# A nanobody against the response regulator PleD

The target comes from PleD, a bacterial response regulator. Its binding site combines helical residues, strand side chains and surrounding loops, offering both hydrophobic and acidic surface.

Target sequence: MSGRKILIIDDEEKFCRAIKKALELKTDFQVLTATEGLEGVRLAKTQKPDVVLLDVMMPGMFGTDVAEKLSDDPATSSIPIIFVTAIIKQEEVEAKNYIAGGHSFIAKPVIIDDVIKKINEVL

Starting nanobody: QVQLVESGGGLVQAGGSLRLSCAASGSIFNFLLMGWYRQAPGKQRELVAAIIVSDYIYYADSVKGRFTLSRDNAKNTVYLQMNSLKPEDTAVYYCNVYKRRQYWGQGTQVTVSS

Here is the predicted structure of the unmutated complex.
Amino acid sequence: MSGRKILIIDDEEKFCRAIKKALELKTDFQVLTATEGLEGVRLAKTQKPDVVLLDVMMPGMFGTDVAEKLSDDPATSSIPIIFVTAIIKQEEVEAKNYIAGGHSFIAKPVIIDDVIKKINEVL
Amino acid sequence: QVQLVESGGGLVQAGGSLRLSCAASGSIFNFLLMGWYRQAPGKQRELVAAIIVSDYIYYADSVKGRFTLSRDNAKNTVYLQMNSLKPEDTAVYYCNVYKRRQYWGQGTQVTVSS
Repeated sequence: MSGRKILIIDDEEKFCRAIKKALELKTDFQVLTATEGLEGVRLAKTQKPDVVLLDVMMPGMFGTDVAEKLSDDPATSSIPIIFVTAIIKQEEVEAKNYIAGGHSFIAKPVIIDDVIKKINEVL
Repeated sequence: QVQLVESGGGLVQAGGSLRLSCAASGSIFNFLLMGWYRQAPGKQRELVAAIIVSDYIYYADSVKGRFTLSRDNAKNTVYLQMNSLKPEDTAVYYCNVYKRRQYWGQGTQVTVSS
């Protein structure tokens, strides 16, 4: 099995389950989920995903704090991070080819084909 | 590289106001997050207010309605207007920008006396 490994870090458990199910139905991706920032950092270190989808606004530990922890550790510093957020609209992402802070974005609510496209773009 | 310089801290009576400024000396164009964290003695650092993905402004529940974050792009500066200050707001306030990594200011002390 040679599917890419995707880690989703997002405090919304139902969102994680829905995206995992949708990705696994449409692709050969292996999807891991974490609903807390430090759990996500631990999984990134141990499971070595090919891409991290990272929620920006999470209780306790914001996505920017998680991203810094991943970047500071050589074991995870090369893993591409795609931020996921409800605070920009998908048409703004598409129209502007939006990249903030040197990272790609996916707007919520997500369209699974856009998620797949963005993942393939950073691989 | 981004360098951040905070100013505007000080000692103020409860109910008073302060305005913090954070001037950036590097490009802050296309940041993911820019705003203010604070850390009281013996406590975890917490995000107080931030501009996220350009136009969205986040406030911690403890400061909503009392603090206002704004920016002046011409001066490359963000401001935190802090009104109705409480002793609980006593902390070192740090300016922060996330652009590929976090950049931090040196911090400015805010002390609110009762």

Numbering is sequential along each chain, not by an antibody scheme. All structures and binding effects here are computed, not measured in a laboratory. Each variant is built on, and compared with, the incumbent, the best design so far. Substitutions are always in the binder.

## CDR3 beside target Thr64 and His103

What does p.Tyr98Phe/p.Arg100Trp do? Binder Tyr98 rests against target Thr64 and Ala67 and hydrogen-bonds to His103, while binder Arg100 meets target Gly101 backbone to backbone and touches Gly102.

Prediction: The variant scores level with the incumbent, which stays. Phe98 keeps the same neighbours without the hydrogen bond, and Trp100 only grazes the target. Binder Lys99 gains a backbone bond to target His103, while binder Asn30 loses its bond to target Gly101. Gains and losses may cancel.

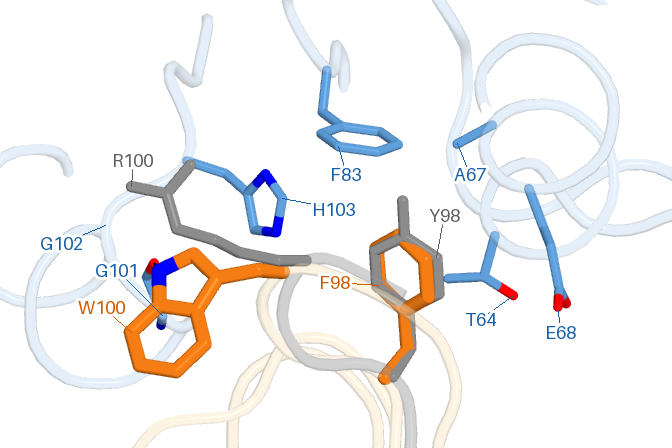
Close-up of p.Tyr98Phe/p.Arg100Trp near target Thr64, Ala67, Gly101 and His103, with old side chains gray, new ones orange and target residues blue. Here and below, any dashes link polar atoms that lie close in one sampled model; the text follows the consensus of the predictions, so the two can differ.

How does p.Tyr98Trp fare, placing a larger ring against target Thr64, Ala67 and His103?

Prediction: It is expected to reduce affinity sharply. No reliable binding arrangement emerges, perhaps because the indole is too bulky for this space.

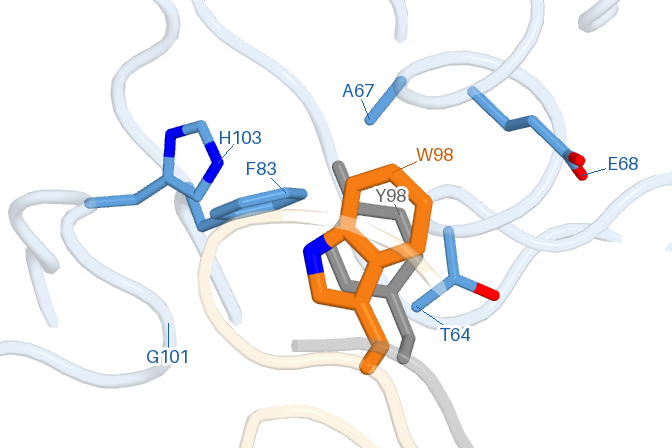
The p.Tyr98Trp substitution beside target Thr64, Ala67, Phe83 and His103.

## CDR1, CDR2 and their neighbours

What follows from p.Leu32Phe/p.Tyr58Lys? Binder Leu32 nestles among target Thr64, Phe83 and Phe105, and binder Tyr58 lies against target Phe62.

Prediction: The variant is far inferior by the score, and its placement is uncertain. Phenylalanine may crowd the leucine's niche, or lysine may be a poor partner for target Phe62; the effects cannot be separated.

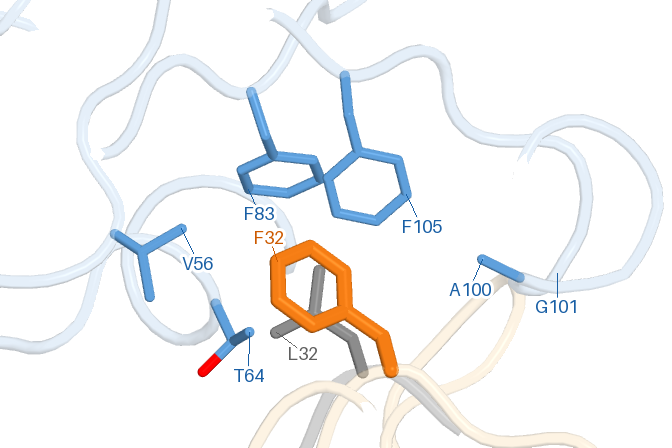
The p.Leu32Phe substitution among target Thr64, Phe83 and Phe105.

And p.Asn30Gln/p.Leu33Asn? Binder Asn30 forms a backbone hydrogen bond with target Gly101, and binder Leu33 covers target Thr64.

Prediction: This pair scores far below the incumbent, without a dependable complex. Glutamine could in principle keep a backbone bond, so lost hydrophobic cover at position 33 is a plausible, though unisolated, cause.

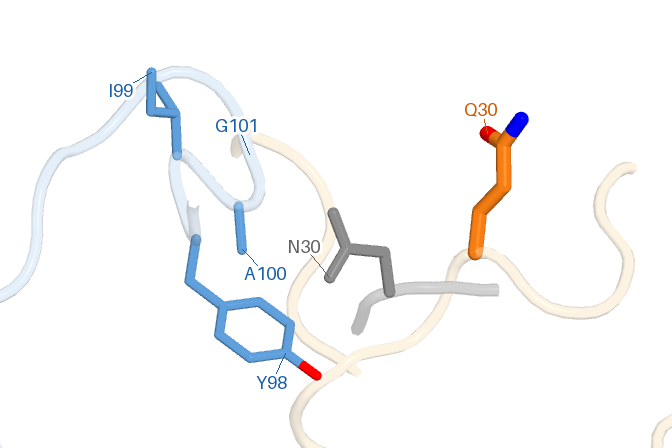
The p.Asn30Gln substitution near target Ile99, Ala100 and Gly101.

What about p.Phe31Ala/p.Ser54Arg? Binder Phe31 only brushes target Ala100 and Gly101, as binder Ser54 does the target's Tyr98.

Prediction: Affinity is expected to stay about the same, and the incumbent remains. Ala31 makes no lasting contact, while Arg54 leans on target Tyr98. The phenyl ring at 31 may contribute little, or the arginine may offset its loss.

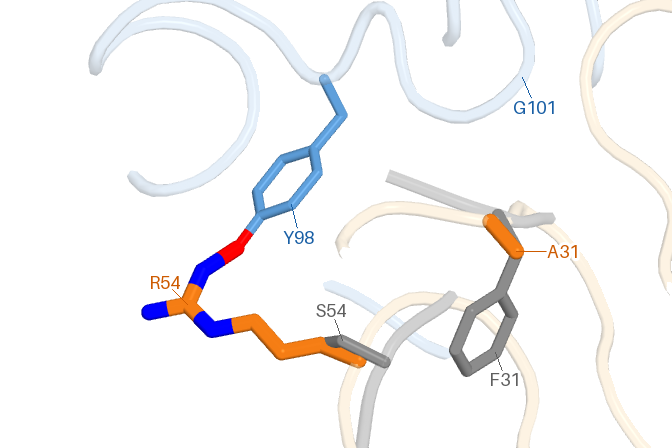
The p.Phe31Ala/p.Ser54Arg pair with target Tyr98 and Gly101.

How do the charges of p.Phe31Asp/p.Tyr98Arg fare? They replace a light touch on target Ala100 and Gly101 and the ring against target Thr64, Ala67 and His103.

Prediction: A large loss of affinity is expected, and the binder finds no convincing position. Since position 31 has accepted alanine, suspicion falls on a charge in the ring's place at 98, although the aspartate may contribute.

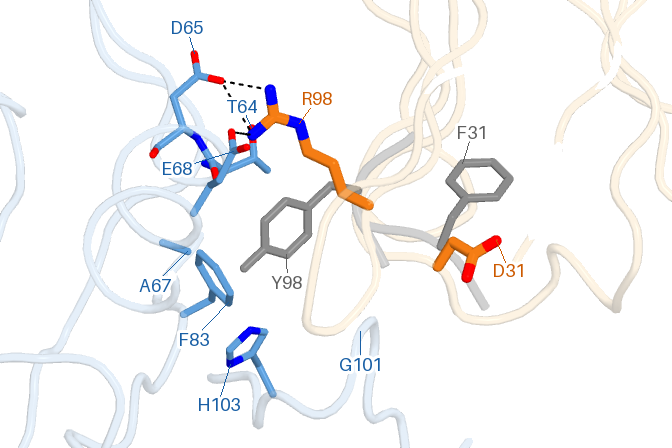
The p.Phe31Asp/p.Tyr98Arg pair with target Thr64, Ala67, Gly101 and His103.

What happens with p.Tyr56Phe/p.Tyr58Glu? Binder Tyr56 lies against target Met57 and Ile87, and binder Tyr58 against target Phe62.

Prediction: The variant ranks far below the incumbent, with no trustworthy binding geometry. Both variants that put a charge at 58 fare badly, suggesting that target Phe62 prefers a ring, but each carries another substitution.

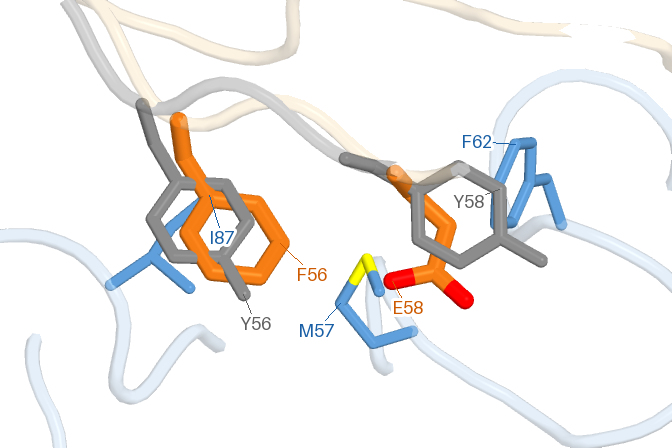
The p.Tyr56Phe/p.Tyr58Glu pair beside target Met57, Phe62 and Ile87.

Does p.Phe29Ser matter, when binder Phe29 has no persistent contact with the target?

Prediction: It is expected to enhance affinity and becomes the incumbent. Ser29 just brushes target Ile99, and framework Tyr37 now rests against target Asp65. These contacts explain little; removing an unpartnered hydrophobic ring may help CDR1 settle.

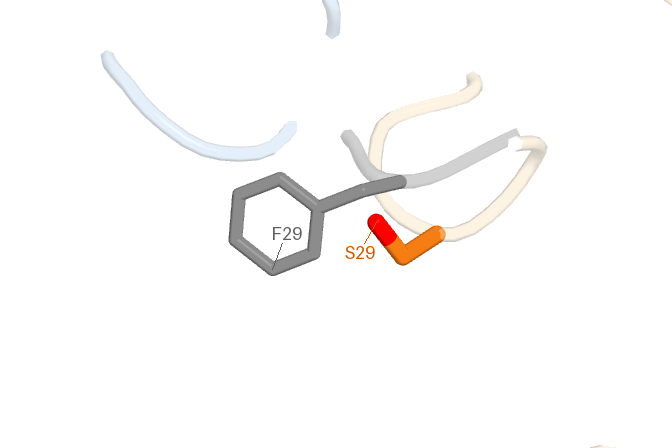
The p.Phe29Ser substitution, with no target residue near enough to be drawn.

## Binder position 98 and the CDR1 rim

What does p.Tyr98Val do to the contact between the binder's ring and target Thr64, Ala67 and His103?

Prediction: The variant is far inferior by the score and cannot be placed reliably. Valine is hydrophobic but probably too short. Together with the tryptophan result, this suggests a space sized for a six-membered ring.

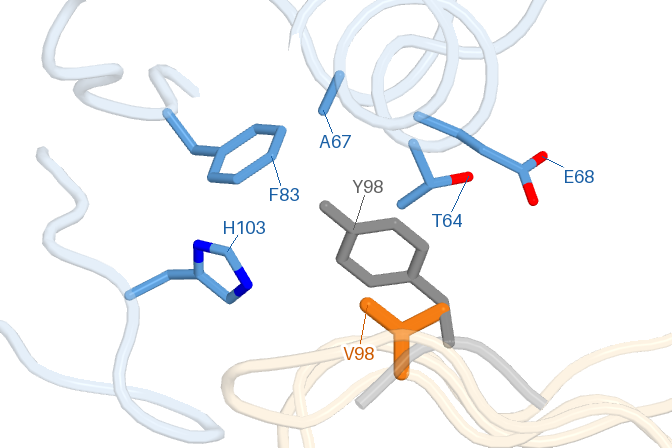
The p.Tyr98Val substitution facing target Thr64, Ala67, Phe83 and His103.

And p.Ser29Arg/p.Tyr98Phe? Binder Ser29 grazes target Ile99, and binder Tyr98 still meets target Thr64, Ala67 and His103.

Prediction: The pair scores above the incumbent and replaces it. Arg29 has no stable partner, while Phe98 keeps the tyrosine's neighbours and adds target Phe83. Losing the hydroxyl may let the ring sit deeper, but Phe98 also appears in a neutral variant, so the credit is uncertain.

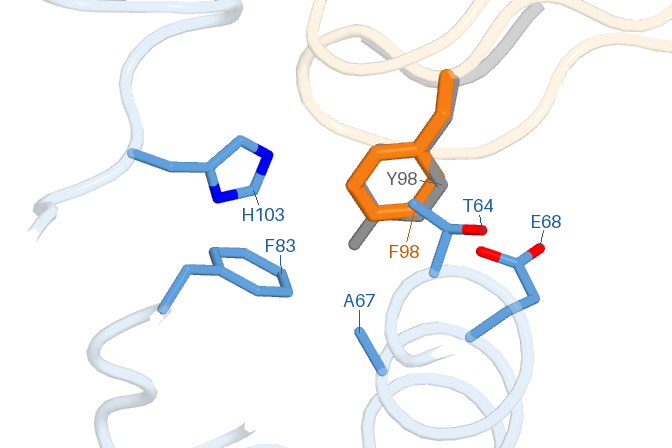
The p.Tyr98Phe substitution among target Thr64, Ala67, Phe83 and His103.

## The CDR2 tip and the CDR3 edge

What comes of p.Val53Met/p.Ser54Tyr? In the incumbent, binder Val53 touches target Ile88, and binder Ser54 has no regular partner.

Prediction: The variant is expected to reduce affinity greatly. Met53 reaches target Ile88, Tyr98 and Phe105, and Tyr54 skims target Lys96 and Tyr98, but binder Arg101 loses its salt bridge to target Glu68. The added bulk may shift the binder at the expense of that distant contact.

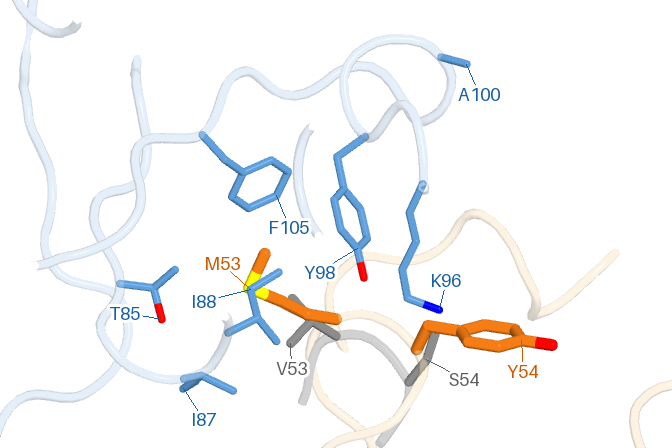
The p.Val53Met/p.Ser54Tyr pair near target Ile88, Lys96, Tyr98 and Phe105.

How does p.Arg100Glu fare? Binder Arg100 currently hydrogen-bonds to the backbone of target Gly102.

Prediction: It scores below the incumbent. Glu100 makes only glancing contact with target Gly101 and His103. Target Glu68 loses its salt bridge to binder Arg101 and its backbone bond with binder Gln102, engaging framework Arg45 and Trp104 instead. In this background, the exchange apparently does not pay.

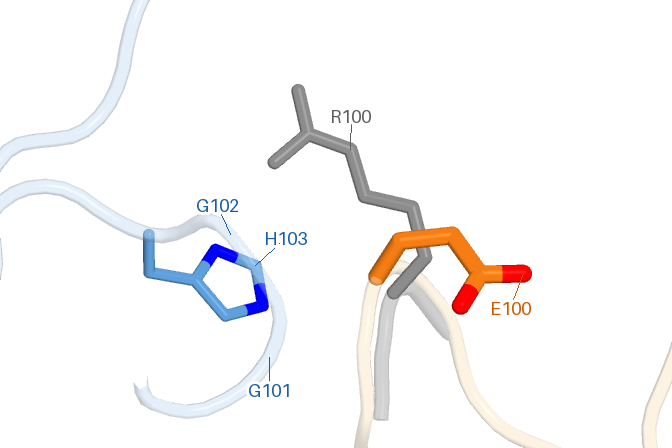
The p.Arg100Glu substitution beside target Gly101, Gly102 and His103.

What about p.Val53Tyr/p.Ser54Arg/p.Lys99Leu? Binder Val53 touches target Ile88, binder Ser54 is unpartnered, and the backbone of binder Lys99 bonds to target His103.

Prediction: This variant is superior by the score and becomes the incumbent. Tyr53 spreads across target Ile87, Ile88, Glu92 and Ala100, and Arg54 forms a salt bridge with target Glu92. Leu99 keeps the backbone bond, and binder Leu32 gains target Ala100. Broader packing beside a complementary charge plausibly helps, though no substitution is isolated.

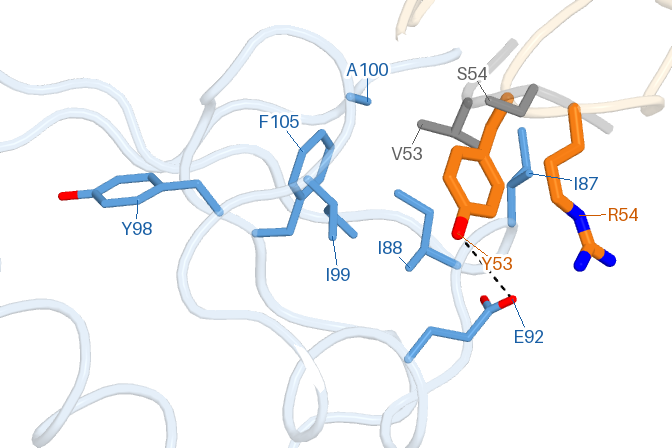
The p.Val53Tyr/p.Ser54Arg pair near target Ile87, Ile88, Glu92 and Ala100.

## CDR3 opposite target Asp65 and Glu68

What does p.Arg100Ser/p.Gln102Glu do? Binder Arg100 bonds to the backbone of target Gly102. Binder Gln102 hydrogen-bonds to target Asp65 and lies against Glu68, with a backbone bond there too.

Prediction: A steep fall in affinity is expected, with no credible bound arrangement. A carboxylate facing these acidic residues is likely to be repelled, though Ser100 may share the blame.

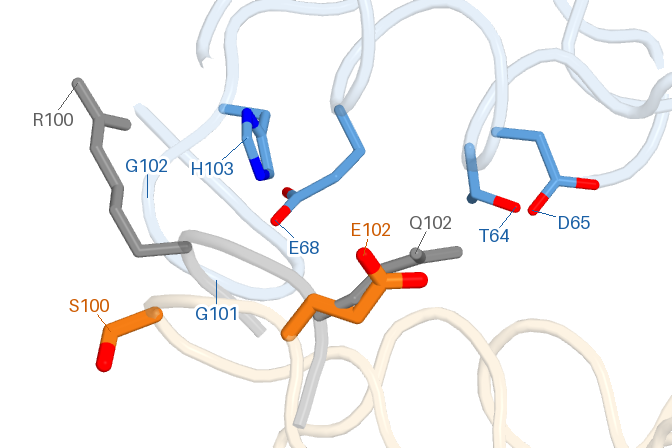
The p.Arg100Ser/p.Gln102Glu variant laid onto the earlier design's pose, near target Asp65, Glu68 and Gly102.

And p.Arg100Asn/p.Arg101Tyr, replacing the binder's bond to target Gly102 and its salt bridge to target Glu68?

Prediction: The variant scores far below the incumbent. Asn100 touches target Gly101, Tyr101 finds no lasting partner, and framework Arg45 takes up target Glu68. Binder Asn30 loses its bond to target Gly101, and binder Leu32 trades target Phe83 and Ala100 for Val56. This displacement of CDR1 may explain the loss.

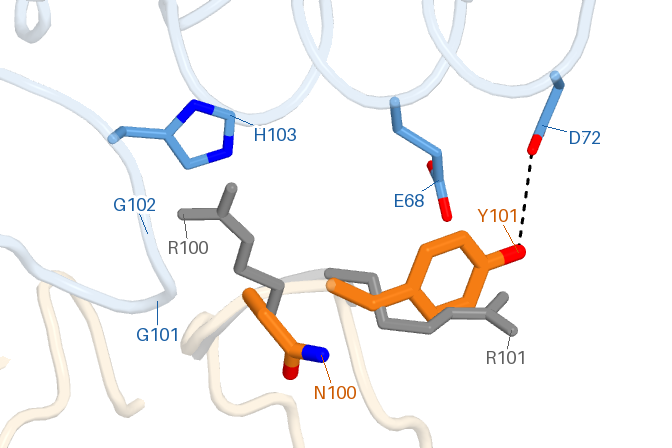
The p.Arg100Asn/p.Arg101Tyr pair near target Glu68, Gly101 and Gly102.

What follows from p.Arg100Glu/p.Gln102Ser? Again, binder Arg100 bonds to target Gly102, and binder Gln102 engages target Asp65 and Glu68.

Prediction: The pair is expected to enhance affinity and takes over as incumbent. Glu100 hardly meets the target, while Ser102 sits against target Glu68, which forms a salt bridge with framework Arg45. Binder Tyr53 gains target Tyr98, and binder Tyr58 gains target Met57. Glu100 alone is unfavorable in an earlier background despite the same salt bridge, so the smaller serine, or the intervening substitutions, may allow a better fit.

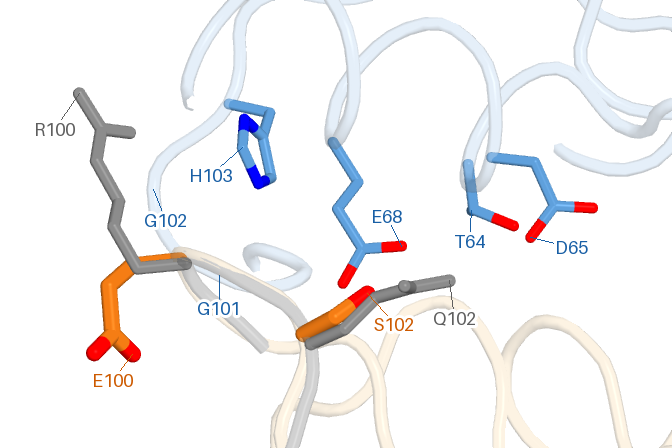
The p.Arg100Glu/p.Gln102Ser pair near target Asp65, Glu68, Gly101 and His103.

How does p.Phe98Tyr/p.Ser102Asp fare? Binder Phe98 contacts target Thr64, Ala67, Phe83 and His103, and binder Ser102 touches target Glu68.

Prediction: It is far inferior by the score, and its binding mode is unresolved. Earlier incumbents accommodate tyrosine at 98, so the likelier cause is another acid at 102 facing target Asp65 and Glu68.

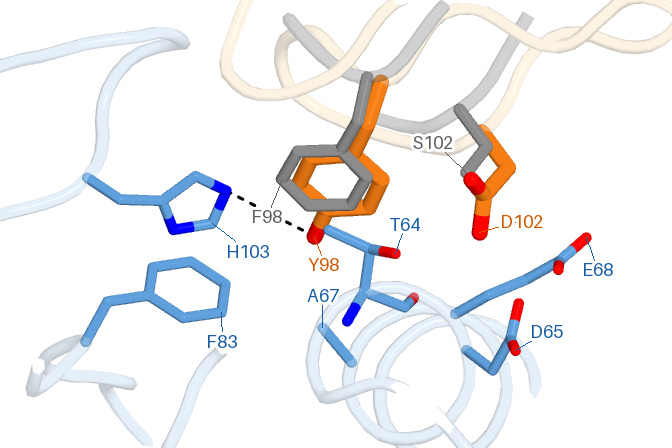
The p.Phe98Tyr/p.Ser102Asp pair beside target Asp65, Glu68, Phe83 and His103.

## The whole interface

The best design carries p.Phe29Arg/p.Val53Tyr/p.Ser54Arg/p.Tyr98Phe/p.Lys99Leu/p.Arg100Glu/p.Gln102Ser. It scores far above the starting nanobody, and its interface is predicted with confidence.

Final sequence: QVQLVESGGGLVQAGGSLRLSCAASGSIRNFLLMGWYRQAPGKQRELVAAIIYRDYIYYADSVKGRFTLSRDNAKNTVYLQMNSLKPEDTAVYYCNVFLERSYWGQGTQVTVSS

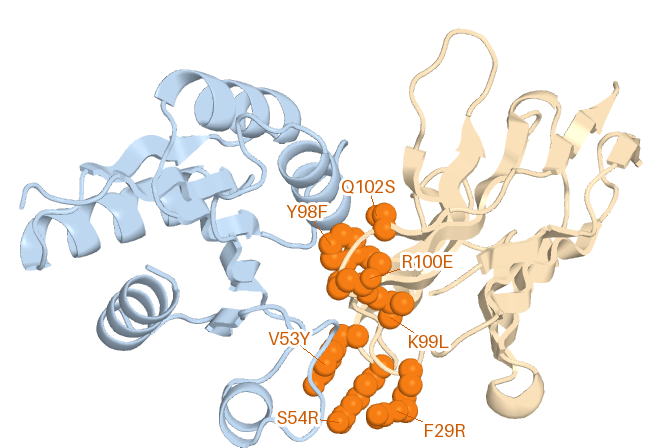
The final complex, with the target pale blue, the binder pale orange and side chains that differ from the start as orange spheres.

The predictions favor a hydrophobic centre: a phenyl ring at binder position 98 against target Thr64, Ala67, Phe83 and His103, with binder Leu32 reaching target Phe83 and Phe105 and binder Leu33 covering target Thr64. Binder Leu47, Ile52, Tyr56 and Tyr58 shield the patch formed by target Met57, Phe62 and Ile87. Backbone bonds join binder positions 30 and 99 to target Gly101 and His103.

Around this centre, they favor binder Tyr53 over target Ile87 and Ile88, binder Arg54 opposite target Glu92, and a polar residue at binder position 29. Target Asp65 and Glu68 are met by framework Tyr37, Arg45 and Trp104 and a small, neutral binder residue at 102.

The clearest binder choices to avoid are tryptophan and valine at 98, each tested alone. Combined substitutions also argue, less firmly, against charges at 58 or 98, acids at 102, extra bulk at 32 and a polar residue at 33.